The target is a DUF3888 domain-containing protein from Sulfolobaceae.

Target sequence: MSVKTREVKKRKSYRSESISAFKEELRAMSFEPIYGDSVKDIMIRLTAKIQELAEGYAYQVEFPKKADIETEGDVYYFNYTVKVKTPFSVKKLGINVQYMMFDEKIWVGMITKVQ

Starting antibody Fv, numbered sequentially along each chain: VH: EVQLVESGAEVKKPGSSVKVSCKASGGTFSNQAISWVRQAPGQGLEWMGRIFIDIGLTRYAQKFQGRVTITADESTSTAYMELSSLRSEDTAVYYCAREGYDDDKRGMDYWGQGTTVTVSS VL: QSALTQPASVSGSLGQSVTISCTGTSSAKRAYQYFSWYQQHPGKAPNLMIYDTTRYPGVSNRFSGSKSGNTASLTISGLQAEDEADYYCSSSNVFAGTVFGGGTKLTVL

Co-folded model of the target and the binder:
Amino acid sequence: MSVKTREVKKRKSYRSESISAFKEELRAMSFEPIYGDSVKDIMIRLTAKIQELAEGYAYQVEFPKKADIETEGDVYYFNYTVKVKTPFSVKKLGINVQYMMFDEKIWVGMITKVQ
Amino acid sequence: EVQLVESGAEVKKPGSSVKVSCKASGGTFSNQAISWVRQAPGQGLEWMGRIFIDIGLTRYAQKFQGRVTITADESTSTAYMELSSLRSEDTAVYYCAREGYDDDKRGMDYWGQGTTVTVSS
Amino acid sequence: QSALTQPASVSGSLGQSVTISCTGTSSAKRAYQYFSWYQQHPGKAPNLMIYDTTRYPGVSNRFSGSKSGNTASLTISGLQAEDEADYYCSSSNVFAGTVFGGGTKLTVL
């Protein structure tokens, strides 16, 4: 335990971001439309997609209870920071989302940035 | 390499319509959009609208809402812009441009050669 | 989307630097997140120079972009005769659309 833990700590400073593959896959979802009946429905669907992706890495994603919300015209902007729990650490990711009403009963949302 | 080739110049009468095509070749259009931008003689650039080719979602500038229709044919990688009820002030060069919407790659990085549309009686 | 304001013209001497500003009027800061800058020589299509604050590949390092709040800036250092052109800023949003500034004519003295 202690020797393995010490060796892991020594190696981390020389390596790239440990969640970088997950981050890049999440970026590949950018501008993919997510449809829903409401803002809430879109966010539930988006959350589910992100959680499903994270499970492929044995990661867990914790979403904040509050997000920065801005509006202009008919467009909504959501920004939130999620915690990514890996087997070794907790990392933070910023996720920017835009959404609007696409049709009378249908909303569309998209990830527009992953930081 | 990405190329955008537009249809040829057009001379139109007031009240008619024009439809300009923009054929894209090279590269991928995933996470991409085609925008239409016009420029009247001696004037600045004016964004008209855009289509996300993969999903068909369109957005139009308010000034052109109701007169412009932008469509795409994914199978031929061709976008179309149709402007109806033409007036003399619609005389301009009409550009199509690829607009990237990948995470850090936003901007109109490839432009067509421009299509001159002249509206005169 | 809200209008983007640019100066109508700027000038500078060969070898000097100039800065062109681009200011949005919307209170929603996210509406101006994705600025870009274009150079246009007479009779030609515009060329993308800066996307956000990053130089487009192949663009000279004499061109740099920055932003703060609702204002983007394009700085051209070491002015050369071929820099004489019209410069446009643009702000783009996936759902809100795109807007161009009115353009700035750069004169190299």

None of these antibodies has been made or tested, so every structure and binding effect is a prediction.

## Light A28N + F95I

What happens with light A28N + F95I? The pair is expected to hurt badly. In the template, the best design so far, light A28 in CDR-L1 rests against target E72, while light F95 in CDR-L3 covers target strand residues V75, Q98, Y99, M100, V108 and M110. The candidate has no reliable pose, and neither mutation can be blamed separately.

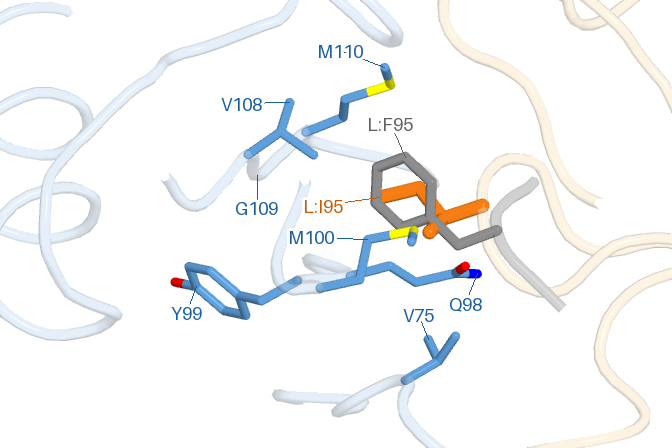
Light F95I, old side chain gray and new orange, with target V75, Q98, Y99, M100, V108, G109 and M110 in blue. These views use one predicted model apiece and draw its polar contacts as dashes; a bond that most other predictions lack is treated as absent in the text.

## Light F95L

How does light F95L fare alone? It is expected to hurt, and the antibody's placement becomes uncertain. Leucine is still hydrophobic, so this largely nonpolar patch may need the broad, flat ring of phenylalanine.

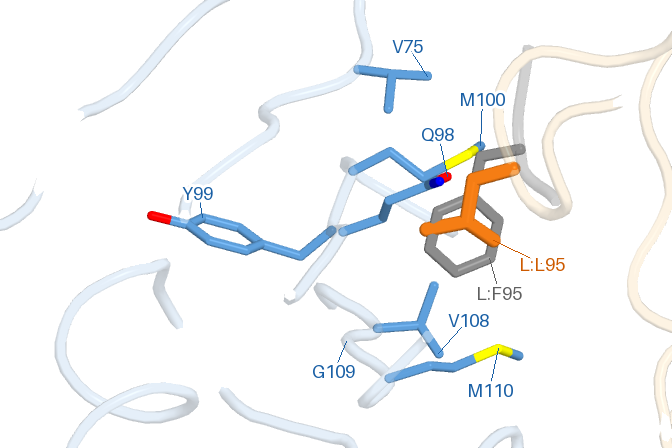
Light F95L beside target V75, Q98, M100 and M110.

## Heavy Y101L

What does heavy Y101L do in CDR-H3? This mutation is expected to hurt. The tyrosine lies against target F31, in a loop, whereas the leucine candidate finds no dependable pose. Contact between aromatic rings may matter here.

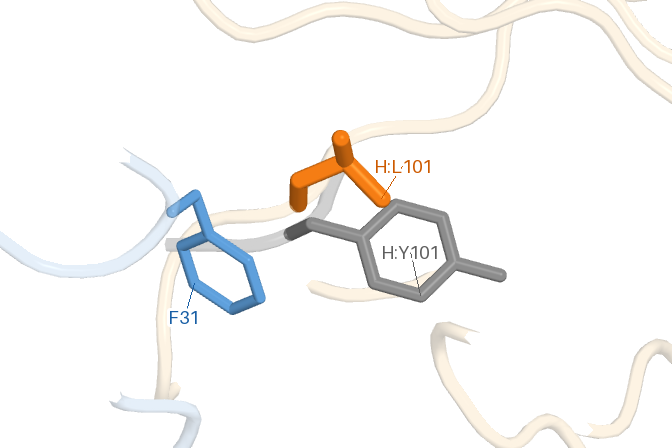
Heavy Y101L with target F31.

## Light Q33N

Does light Q33N, a shorter amide in CDR-L1, matter? It is expected to make little difference, and the template stays. Glutamine grazes target N96 and asparagine grazes target Q98, so one marginal contact replaces another.

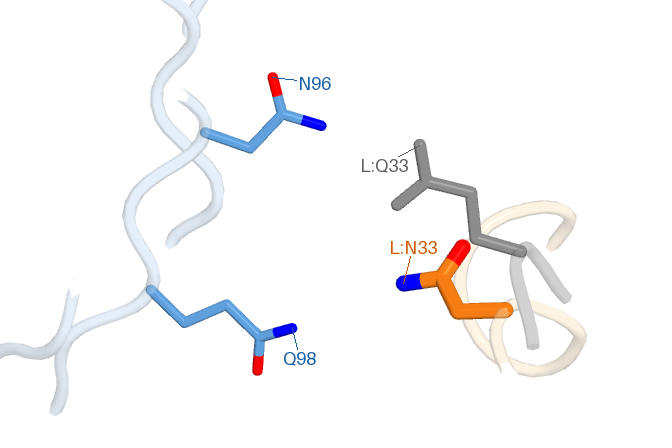
Light Q33N near target N96 and Q98.

## Light F95N + A96M

What about light F95N + A96M in CDR-L3? Together they are expected to hurt severely. A small polar amide replaces the ring on the hydrophobic patch, and a long methionine replaces an alanine that brushes target V75 and Y77. Either could be responsible, and no trustworthy pose emerges.

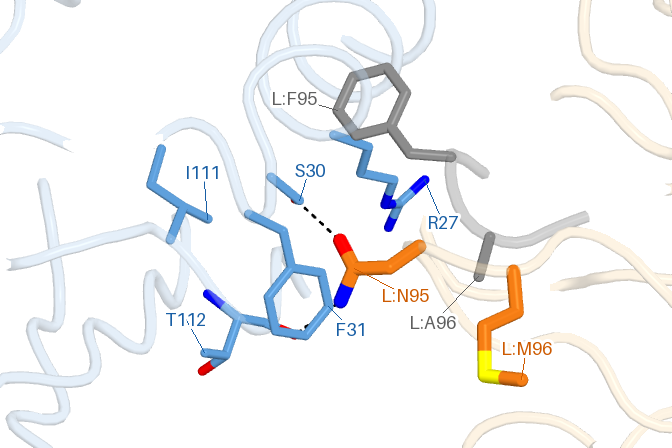
Light F95N + A96M, with the old binder laid onto the new pose, near target R27, S30, F31, I111 and T112.

## Heavy D102E

Does lengthening a CDR-H3 acid with heavy D102E change anything? Predicted binding stays about level, so the mutation is left behind. Aspartate only skims target F31, and glutamate holds no lasting target contact.

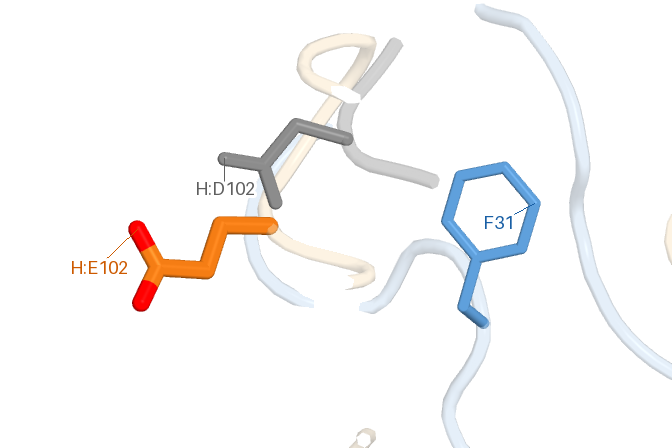
Heavy D102E with target F31.

## Heavy Y101A

Where does heavy Y101A lead? Alanine is expected to hurt. It removes the ring that meets target F31 and leaves the pose unresolved. As with leucine, the loss of aromatic packing is a plausible cause.

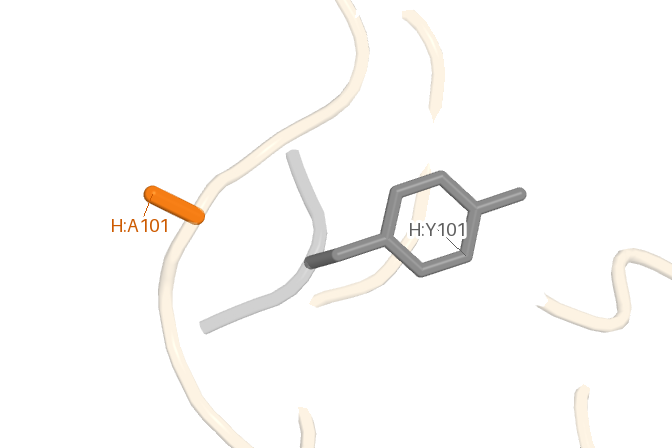
Heavy Y101A, with the old binder laid onto the new pose and no target residue near enough to draw.

## Light A96Y

What is the effect of light A96Y? It is expected to hurt greatly. The alanine sits at the edge of contact with target V75 and Y77, and the tyrosine candidate cannot be placed reliably. There may be too little room for another ring beside light F95.

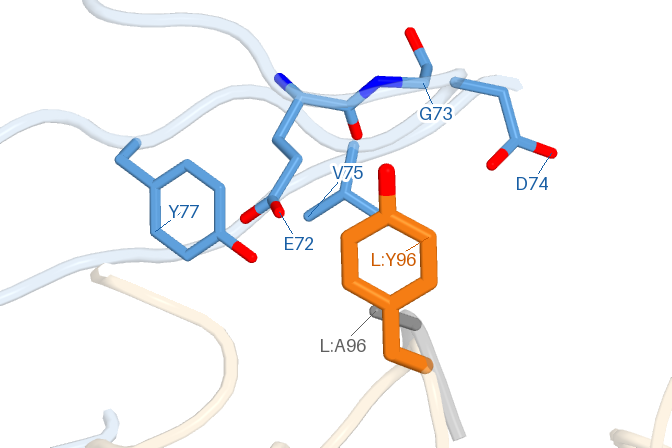
Light A96Y with target E72, G73, D74, V75 and Y77.

## Heavy R106Y

How does heavy R106Y in CDR-H3 compare? It is expected to be roughly neutral and is not kept. Tyrosine still leans on target F31 but lacks arginine's hydrogen bond to the target T112 backbone. Heavy D104 gains a salt bridge to target R27 and packing against target K113, while heavy I55 and R59 lose packing against target P33 and M100, respectively. These shifts may cancel.

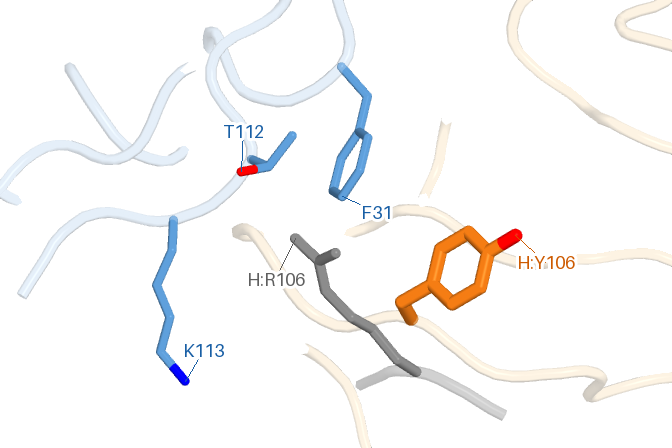
Heavy R106Y with target F31, T112 and K113.

## Light A31R

What follows from light A31R in CDR-L1? It is expected to help, and this candidate becomes the template. Alanine hardly reaches target E72 and Y77, whereas arginine lies along target E72 and forms a salt bridge with it. Light K29 and R30 gain polar contacts with target E70 and D68, respectively, although light N93 loses its hydrogen bond to target Y77 and light V94 its packing against target Q98. Positive charge appears to suit this acidic stretch.

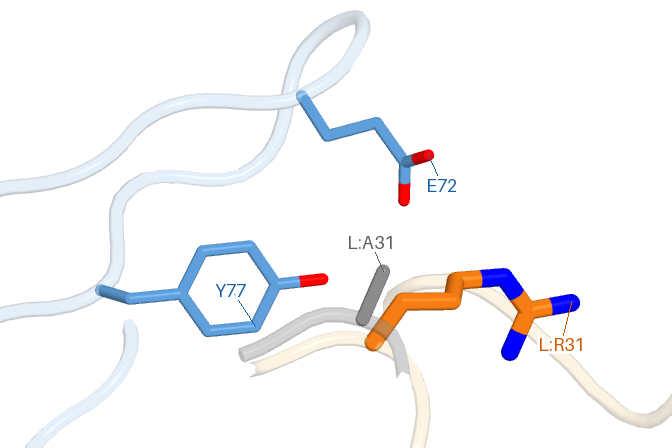
Light A31R with target E72 and Y77.

## Heavy R106T

What does heavy R106T bring? Threonine is expected to help and joins light A31R in the template. It makes only glancing contact with target F31, where arginine packed. However, heavy N31 now meets target F31, heavy D103 meets target K113, and light N93 regains its bond to target Y77. Since bulky tyrosine was neutral on the earlier template, a smaller side chain may let the surrounding loops settle closer.

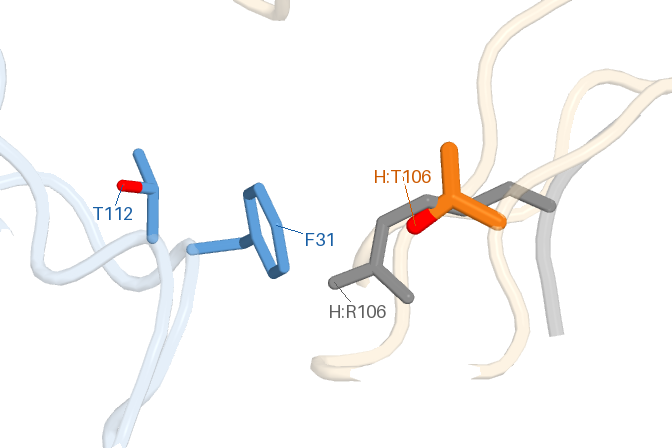
Heavy R106T with target F31 and T112.

## Heavy D104Q

Does removing a CDR-H3 charge with heavy D104Q matter? Little change is expected, and the template keeps aspartate. A salt bridge to target R27 dwindles to a faint touch. Heavy D103 also pairs with that arginine in the template, which may explain the tolerance.

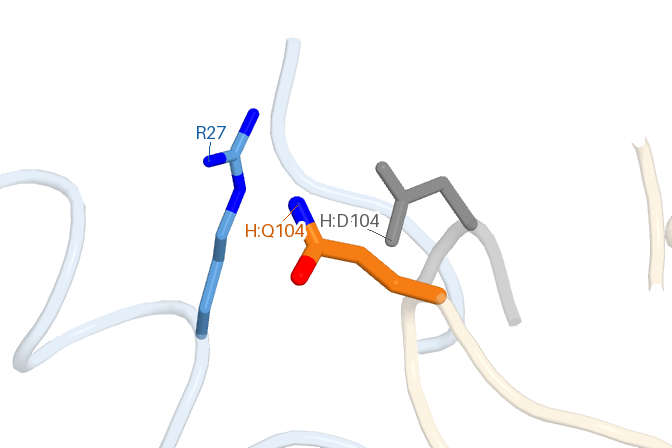
Heavy D104Q with target R27.

## Heavy D102L + light F95S

How does heavy D102L + light F95S turn out? The combination is expected to hurt sharply, leaving no credible pose. Heavy D102 only brushes target F31, while light F95 covers the hydrophobic patch. Small, polar serine is thus the likelier cause, though this candidate does not isolate it.

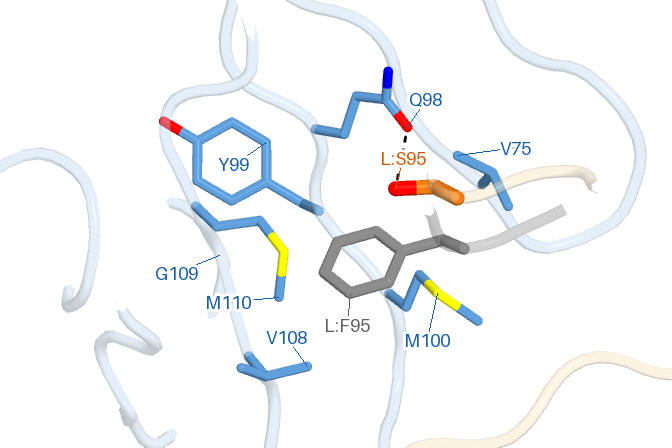
Light F95S beside target V75, Q98, M100 and M110.

## Heavy Y101F + D103E

What comes of heavy Y101F + D103E in CDR-H3? The pair is expected to help, and both enter the template. Phenylalanine keeps the contact with target F31, suggesting that the hydroxyl is dispensable. Glutamate preserves aspartate's salt bridge to target R27, packing against target K113 and hydrogen bond to the target V114 backbone, and adds packing and a hydrogen bond with target S30. Heavy L57 and R59 also settle against target M100. The longer acid may contribute, but neither mutation is tried alone.

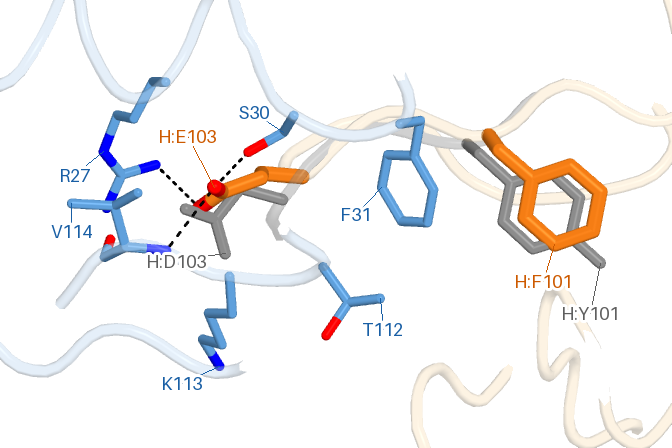
Heavy Y101F + D103E with target R27, S30, F31, K113 and V114.

## Light F95L revisited

How does light F95L fare on the current template? Again it is expected to hurt. This time leucine is modelled on most of the same patch, but it misses target V108. Heavy L57 and E103 lose packing against target M100 and S30, respectively, though heavy I55 gains target P33. Leucine seems to fill the site less completely than the ring.

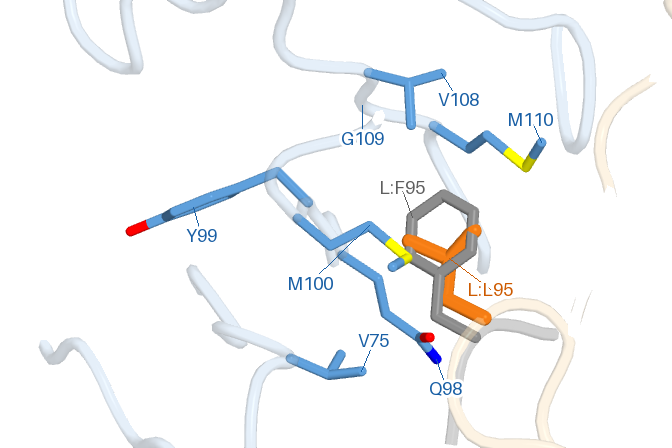
Light F95L with target V75, Q98, M100, V108 and M110.

## Heavy R59D

What does reversing a CDR-H2 charge with heavy R59D do? It is expected to hurt a great deal. Arginine forms a salt bridge with target D74 and rests on target M100. Aspartate keeps no stable contact, and heavy L57 also leaves target M100. Losing the bridge and bringing like charges together probably both count.

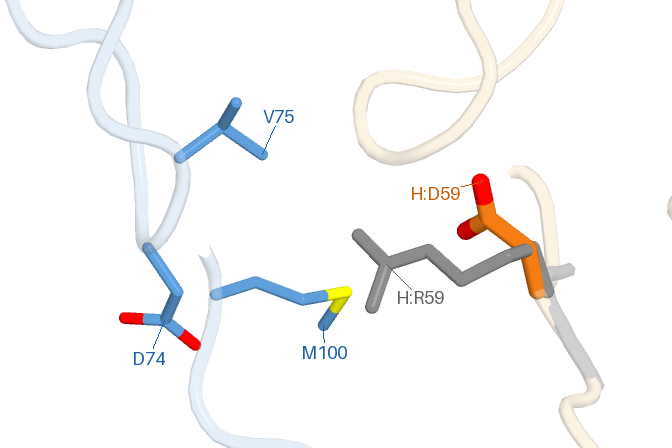
Heavy R59D with target D74, V75 and M100.

## The resulting design

The best design carries heavy Y101F + D103E + R106T and light A31R, and is predicted to bind far better than the start.

Final sequence: VH: EVQLVESGAEVKKPGSSVKVSCKASGGTFSNQAISWVRQAPGQGLEWMGRIFIDIGLTRYAQKFQGRVTITADESTSTAYMELSSLRSEDTAVYYCAREGFDEDKTGMDYWGQGTTVTVSS VL: QSALTQPASVSGSLGQSVTISCTGTSSAKRRYQYFSWYQQHPGKAPNLMIYDTTRYPGVSNRFSGSKSGNTASLTISGLQAEDEADYYCSSSNVFAGTVFGGGTKLTVL

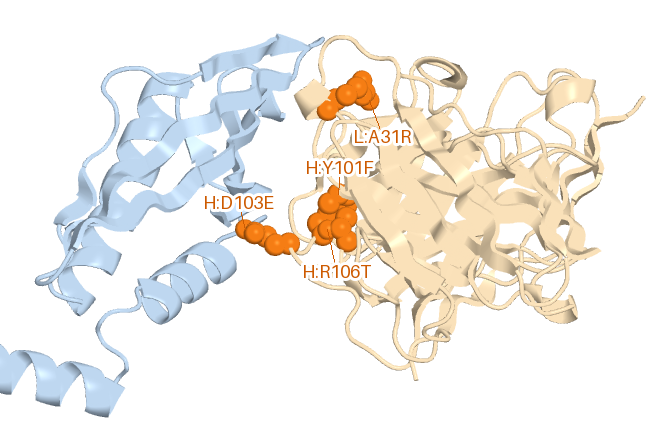
The whole final complex, target pale blue and binder pale orange, with side chains that differ from the start as orange spheres.

What does this target want from a binder? The predictions favor aromatic rings at light 95, on the patch around target V75, M100, V108 and M110, and at heavy 101, against target F31. Around these they favor complementary charges: arginines at light 30, light 31 and heavy 59 facing target E70, E72 and D74, respectively, and an acid at heavy 103 facing target R27. Light N93 adds hydrogen bonds to target Y77 and Q98, and heavy 106 does better with compact threonine than with arginine.

The predictions argue against giving up either ring, even for leucine, against bulk such as tyrosine at light 96, and against an acid at heavy 59.